Designing a minibinder for a halobacterial output domain-containing protein

Our target is a halobacterial output domain-containing protein: MATLQAATTSTGAIVSDPQAVRELCESYCFGTLDWEVTDDGELTIWGFDDFEVYEARENGLPDYAGGIVTHEFLRELADHLEADEELDIQTAGFTKCRFPVLAKRYVVRDGEVLHTDLSSPEPIDE

We start from this minibinder: SVALELYNLAKEQGMSAKEFQDMAVEYFLSFLEENGETPKDIKSPESKRMYKELFGFVKIYVRQ

The predicted pose of the binder on its target:
């Protein structure tokens, strides 16, 4: 199997109801990415994985039957950011041959979700 | 790897996407239990690697 190596980071963003956001995040799966909502209400997301969101099973593992639900998660999250807060989520990845095959960015602000997905060169031999 | 072996077994036996997904979840829960981890607190590099490998194959299988 071709191995995708990816990393995702976010800025921090203050959420209006930290416990509600923790529960929201717990209802989804973010692969092997980590997330945190601090006691001060700052949400961050990071790790060495792509940013693809799936619904969580009752046991906390992913349910792939509903497909990728990244946009649904982000729309729900957008309703919980404090005024003038922005969450900027960036993902970059490449194959084992170091071809840049993934670049994407989500920005959540002002109750909206903005998306840029930059096309990457495809490996000529994969 | 164990993930690839489970994937090949599922294809050989003609399992549905749901059957393979359920088998993968059960295997991974057992893997976590043996490592003293839970689905909401996966910390070890080994468990993250197994997560990526196993569920990577699940995603491929579901897309077929």
């Amino acid at each position: 199997m071709a191995t995708l190596q990816a990393a995702t980071t976010s800025t921090g963003a203050i959420v209006s109801d930290p416990q509600a956001v923790r529960e929201l995040c717990e209802s989804y799966c973010f692969g092997t990415l980590d997330w945190e909502v601090t006691d001060d209400g700052e949400l961050t997301i990071w790790g060495f994985d792509d940013f693809e969101v799936y619904e969580a099973r009752e046991n906390g593992l992913p349910d792939y039957a509903g497909g990728i639900v990244t946009h649904e998660f982000l729309r729900e999250l957008a309703d919980h950011l404090e005024a003038d807060e922005e969450l900027d989520i960036q993902t970059a990845g490449f194959t084992k041959c170091r071809f840049p095959v993934l670049a994407k960015r989500y920005v959540v602000r002002d109750g909206e979700v903005l998306h840029t997905d930059l096309s990457s060169p495809e490996p000529i031999d994969e | 790897s164990v993930a690839l072996e489970l994937y090949n077994l599922a294809k050989e036996q003609g399992m549905s996407a749901k059957e393979f997904q359920d088998m993968a979840v059960e295997y991974f829960l057992s893997f976590l239990e043996e490592n003293g981890e839970t689905p909401k607190d996966i910390k070890s590099p080994e468990s993250k690697r197994m997560y990526k490998e196993l569920f990577g194959f699940v995603k491929i299988y579901v897309r077929q």

Every structure and outcome here is a computed prediction rather than a measurement, and real binding may differ.

Trial 1. With K59R, the binder is predicted to hold the target less firmly. Lys59, in the binder's third helix, forms a salt bridge with the target's Glu52 and lies against its Tyr54 and Tyr64. Arginine keeps the positive charge but spreads it over a broader, flatter tip. This variant cannot be placed on the target with confidence, so we have no new contacts to explain the loss. The starting design remains our baseline.

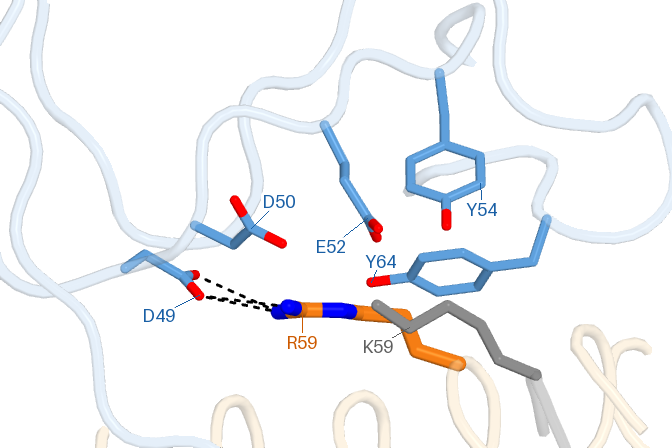
K59R, with the old side chain in gray, the new one in orange, and target residues Asp49, Asp50, Glu52, Tyr54 and Tyr64 in blue. Dashes in these pictures mark polar contacts in a single prediction; some don't hold up in repeat predictions, and the text doesn't count them.

Trial 2. Relative to the baseline, I60M is expected to disfavor complex formation. Ile60, next along the same helix, rests against the target's Met1. Methionine is also hydrophobic, though unbranched and more flexible. No reliable arrangement of the complex emerges, which leaves the cause open, and we keep isoleucine.

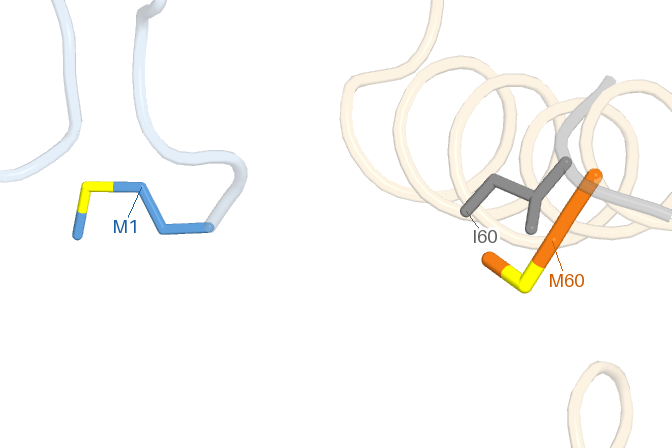
I60M beside the target's Met1.

Trial 3. Introducing P39H, Y51I and F57M greatly decreases the binder's predicted affinity. In the baseline, Pro39 sits in a binder loop against the target's Asn59, Gly60 and Leu61. From the third helix, Tyr51 meets the target's Gly31, Thr32 and Pro62, and Phe57 meets its Met1. A rigid proline and two aromatic rings go at once, and the binder's position becomes uncertain, so we cannot single out a cause. None of the three replacements is kept.

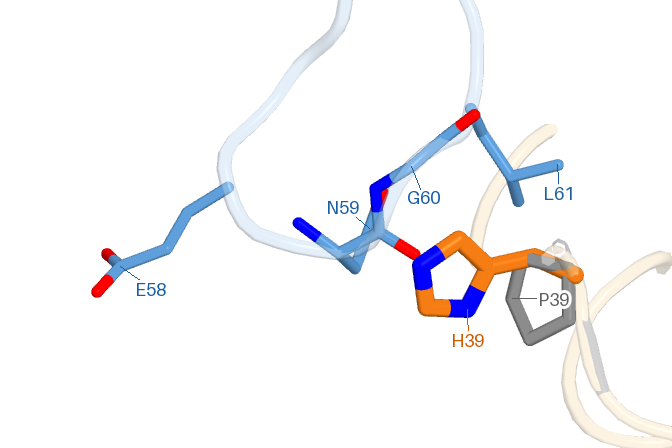
P39H near target residues Glu58, Asn59, Gly60 and Leu61, with the variant laid onto the earlier design's pose.

Trial 4. With Q21A, F28V and K52L, the modelled binder holds the target far less firmly. Gln21, in its second helix, hydrogen-bonds to the target's Arg57 and the backbone of Tyr64, while Phe28 covers the target's Leu61. Lys52, in the third helix, lies along the target's Thr32 and Asp49 and bonds to the backbone of its Phe48. The smaller, nonpolar side chains cannot make those hydrogen bonds, which may matter, but there is no dependable structure to check. The baseline stands.

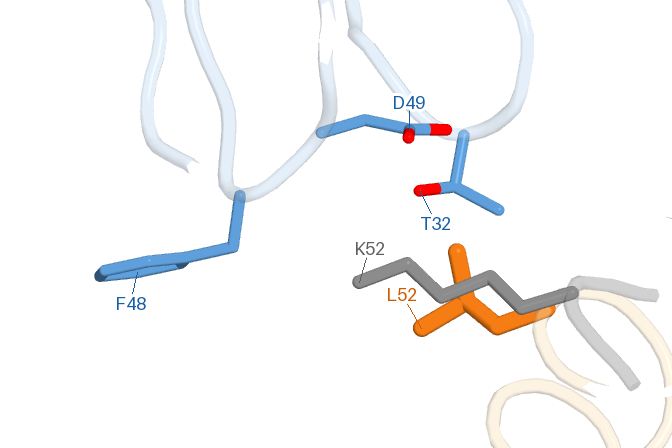
K52L with the target's Thr32, Phe48 and Asp49.

Trial 5. Relative to the baseline, Q21R is predicted to strongly disfavor complex formation. Here only the glutamine that bonds to the target's Arg57 and Tyr64 is changed. Arginine is longer and would bring a positive charge close to that of Arg57. Crowding or repulsion is plausible, although the variant has no well-defined position in which to see either. We stay with glutamine.

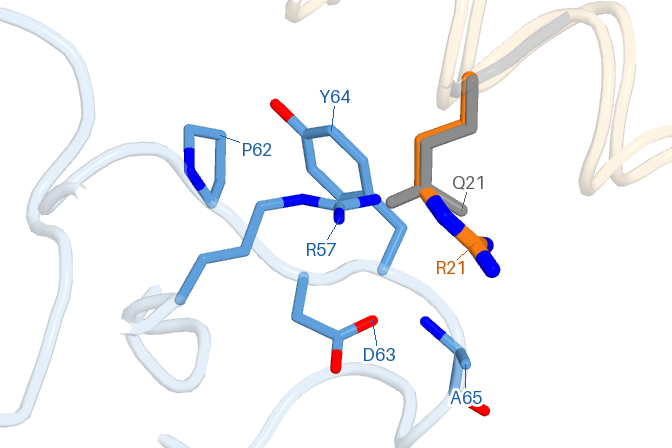
Q21R laid onto the earlier design's pose, among target residues Arg57, Pro62, Asp63, Tyr64 and Ala65.

Trial 6. Introducing Q21F sharply lowers the computed affinity. Besides bonding to the target's Arg57 and Tyr64, the binder's Gln21 leans against them, and a ring might in principle do the same. But phenylalanine is bulky, and its side chain cannot replace the amide's hydrogen bonds. That is a likely reason, though the new contacts are too uncertain to read. The baseline is unchanged.

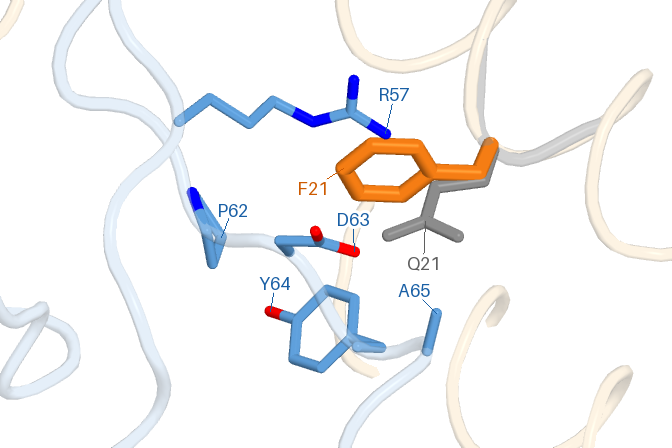
Q21F superimposed on the earlier design's pose, with the target's Arg57 and Pro62 through Ala65.

Trial 7. With Q21N, the binder is predicted to hold the target far more firmly. Asparagine keeps the amide on a side chain one carbon shorter. It gives up the target's Arg57, hydrogen-bonds to the backbone of Pro62, Tyr64 and Ala65, and nestles against Ala65. The shorter reach seems to suit this stretch of backbone. Elsewhere, the binder's Tyr51 and Phe55 pick up the target's Leu61, and its Val62 picks up Tyr64. The binder's Pro39 leaves the target's Gly60, and its Lys48 leaves Thr32 and Asp34. This becomes the baseline.

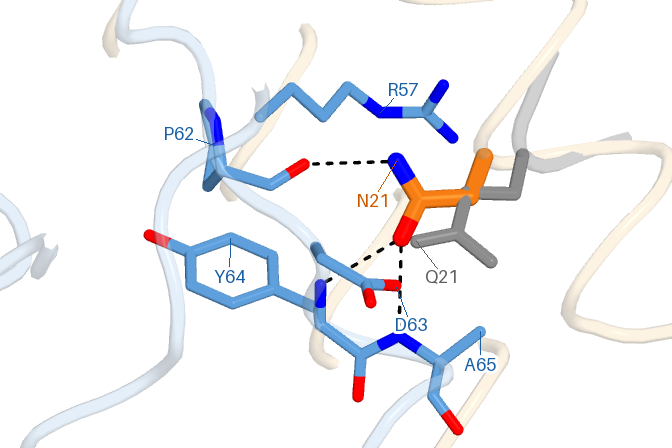
Q21N with target residues Arg57, Pro62, Asp63, Tyr64 and Ala65.

Trial 8. Relative to the new baseline, F28Q is expected to strongly disfavor complex formation. Both side chains reach the target's Leu61 from the second helix, but a polar amide is probably a poorer partner for leucine than an aromatic ring. The binder's Phe55 also loses Leu61. Gains by its Tyr51, against the target's Gly31 and Thr32, and its Lys52, at the target's Phe48 backbone, do not compensate. We keep Phe28.

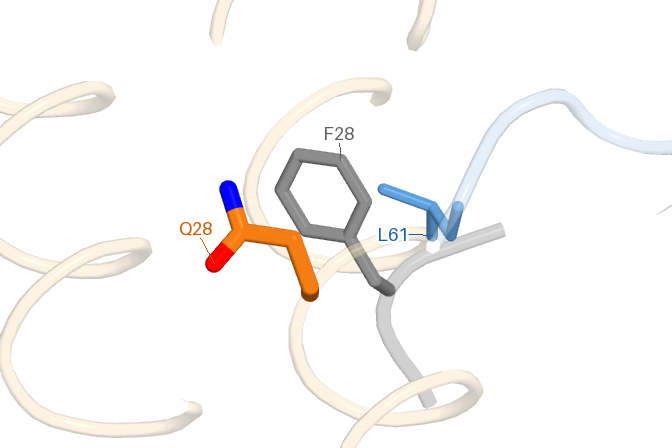
F28Q next to the target's Leu61.

Trial 9. Introducing N21I causes a large drop in predicted affinity. Isoleucine is close to asparagine in size, but its branched hydrocarbon cannot hydrogen-bond to the target's backbone at Pro62, Tyr64 and Ala65. We get no trustworthy picture of this complex, yet the result fits the idea that the position needs polar bonding as well as compactness. Asn21 stays.

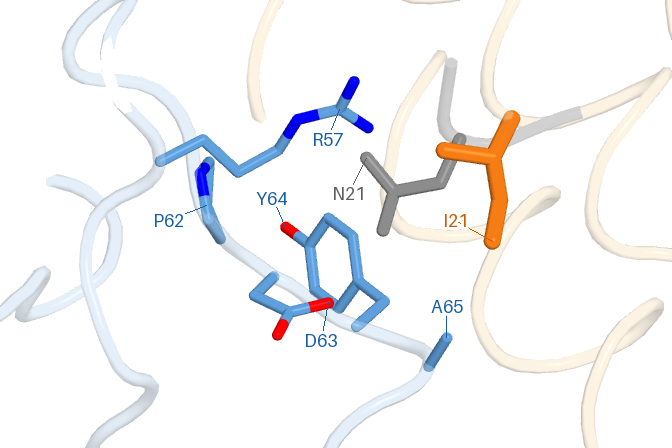
N21I alongside the target's Arg57 and Pro62 through Ala65.

Trial 10. With D41N, the binder is expected to hold the target about as firmly as before. This removes a negative charge from a binder loop, where neither side chain makes a lasting contact with the target. The binder's Phe55 slips off the target's Leu61 here too, which suggests that losing that contact need not be costly in itself. The replacement is not carried forward.

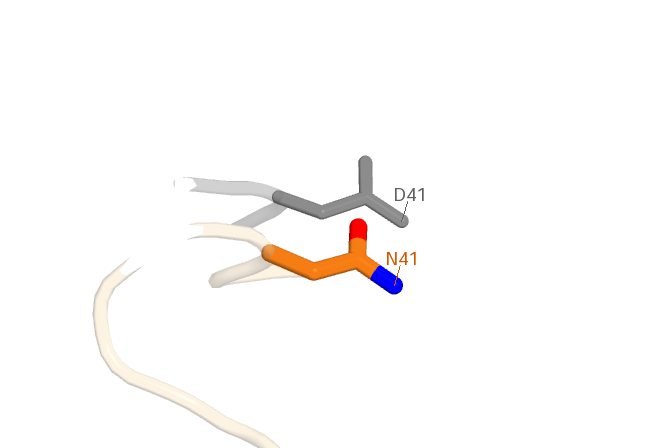
D41N, with no target residue close enough to be drawn.

Trial 11. Relative to the baseline, F55W is predicted to make complex formation much less favorable. Phe55, in the third helix, sits against the target's Leu61 and Pro62. Tryptophan keeps Pro62 and trades Leu61 for Tyr64, while the binder's Tyr51 gains the target's Thr32. Now notice the binder's Asn21: it loses its backbone bonds to the target's Tyr64 and Ala65, and its packing against Ala65. The larger ring may shift the fit enough to disturb another helix. We retain phenylalanine.

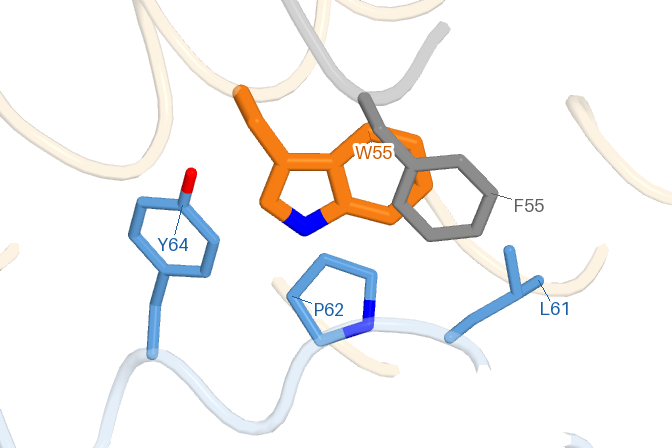
F55W with target residues Leu61, Pro62 and Tyr64.

Trial 12. Introducing K59N greatly reduces the modelled affinity. The new asparagine still touches the target's Tyr64, and it hydrogen-bonds to Tyr54 where lysine lay against it. The salt bridge to the target's Glu52, however, is gone. A short, neutral side chain seems a poor substitute for a long, positive one beside this acidic residue, and the baseline stays as it is.

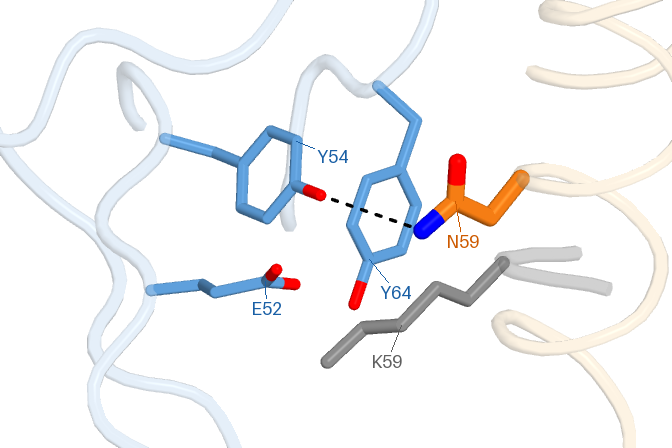
K59N with the target's Glu52, Tyr54 and Tyr64.

Trial 13. With A17P, N21Q and V25T, all in the second helix, the binder's predicted hold is far weaker. In the baseline, Ala17 grazes the target's Ala65, Asn21 bonds to the target's backbone, and Val25 lies against its Arg57 and Leu61. The variant's placement is unresolved. Returning to glutamine undoes the change from trial 7 and probably contributes, but proline can disturb a helix and threonine adds polarity beside a leucine. We cannot separate these effects, and we keep none of the replacements.

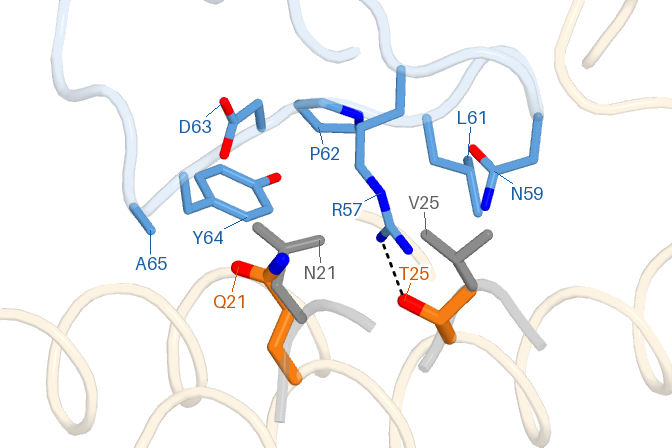
N21Q and V25T with target residues Arg57, Asn59 and Leu61 through Ala65.

Trial 14. Relative to the baseline, K59R is predicted to favor complex formation. Arginine keeps the salt bridge to the target's Glu52 and the contact with Tyr64, lets go of Tyr54, and adds a salt bridge to Asp49. Its broad charged tip appears able to serve both acids. Remember that this same replacement fares worse in trial 1, and the only difference in background is the binder's Asn21. Perhaps asparagine seats the binder so that arginine can be useful. Arg59 joins the baseline.

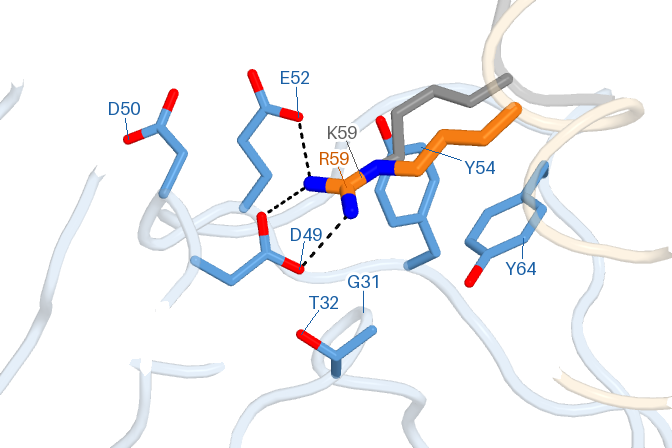
K59R among target residues including Asp49, Glu52, Tyr54 and Tyr64.

Trial 15. Introducing K52I leaves the computed affinity essentially unchanged. In this baseline, Lys52 of the third helix has no consistent partner on the target, and isoleucine only brushes the target's Thr32. With so little contact either way, exchanging a charge for a hydrocarbon seems to matter little. We keep lysine.

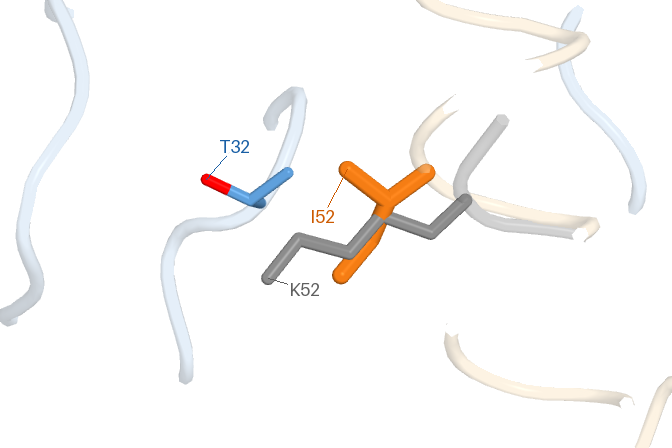
K52I near the target's Thr32.

Trial 16. With V25E, the binder is expected to hold the target much less firmly. Valine rests against the target's Arg57 and Leu61. Glutamate keeps Leu61, forms a salt bridge with Arg57 and hydrogen-bonds to the target's Asn59. Meanwhile the binder's Asn21 stops packing against the target's Ala65, its Tyr51 moves from Leu61 to the target's Gly31 and Thr32, and its Lys52 also meets Thr32. Those shifts may outweigh the new bonds, but the contacts do not clearly explain so large a loss. The baseline stands.

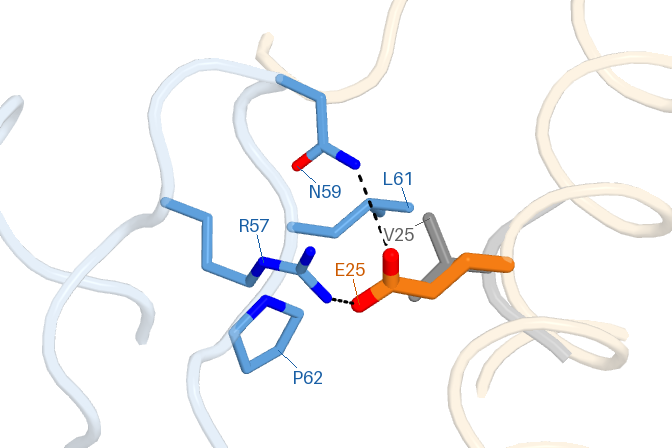
V25E with the target's Arg57, Asn59, Leu61 and Pro62, the old binder laid onto the new pose.

Trial 17. Relative to the baseline, V25E, Y51K and I60E together are predicted to favor complex formation. Glu25 again engages the target's Arg57, Asn59 and Leu61. In the third helix, Lys51 only skims Leu61, where tyrosine lay against both Leu61 and Pro62, and position 60 has no steady partner before or after. The binder's Lys40 gains a hydrogen bond to the target's Glu58 backbone, while its Arg59 regains Tyr54 and loses the bridge to Glu52. Since V25E alone fares badly, one or both of its companions must make the difference. Removing the tyrosine ring may let the interface accommodate glutamate, but no variant tests that separately. We carry all three forward.

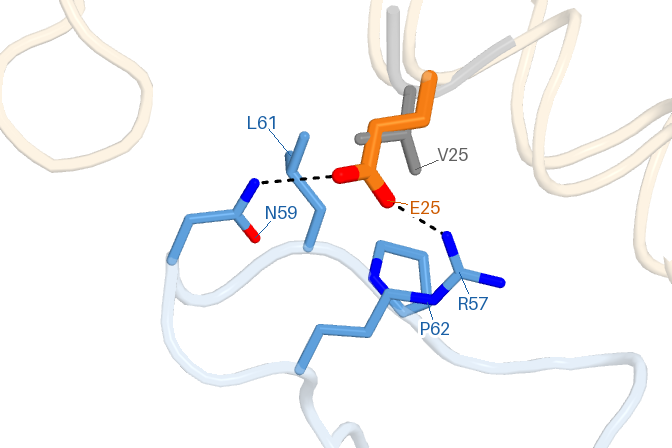
V25E with target residues Arg57, Asn59, Leu61 and Pro62.

That brings us to the best design overall, which carries Q21N, V25E, Y51K, K59R and I60E. Its interface is modelled with confidence, and it is predicted to bind far better than the starting design. Here is its sequence: SVALELYNLAKEQGMSAKEFNDMAEEYFLSFLEENGETPKDIKSPESKRMKKELFGFVREYVRQ

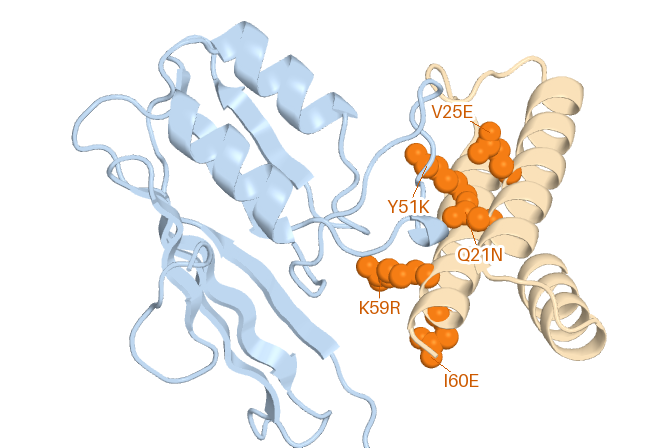
The whole final complex, with the target in pale blue, the binder in pale orange, and the side chains that differ from the start as orange spheres.

So what does this target want from a binder? The predictions favor a close fit around the target's stretch from Arg57 to Ala65, mostly loop, with charged contacts alongside. The clearest preference is for asparagine at binder position 21, a short amide that bonds to the target's backbone. Phenylalanines at binder positions 28 and 55 cover the target's Leu61, with Phe55 also on Pro62. The binder's Val58 and Val62 give the target's Tyr64 a nonpolar surface, and its Pro39 and Lys40 meet the loop around the target's Asn59, though none of those positions is tested alone.

Charge depends more on context. At binder position 59, the predictions favor a long, positive side chain, with arginine preferred once Asn21 is present. In the final design, the binder's Arg59 and Arg63 pair with the target's Asp49 and Glu52, while its Asp22 and Glu25 pair with the target's Arg57. Glu25, however, appears in an improved design only alongside Lys51 and Glu60.

The predictions argue against longer or nonpolar side chains at binder position 21, a polar amide at 28, a larger ring at 55, and a short, neutral residue at 59. They also caution against adding a salt bridge without checking what happens to the packing around it.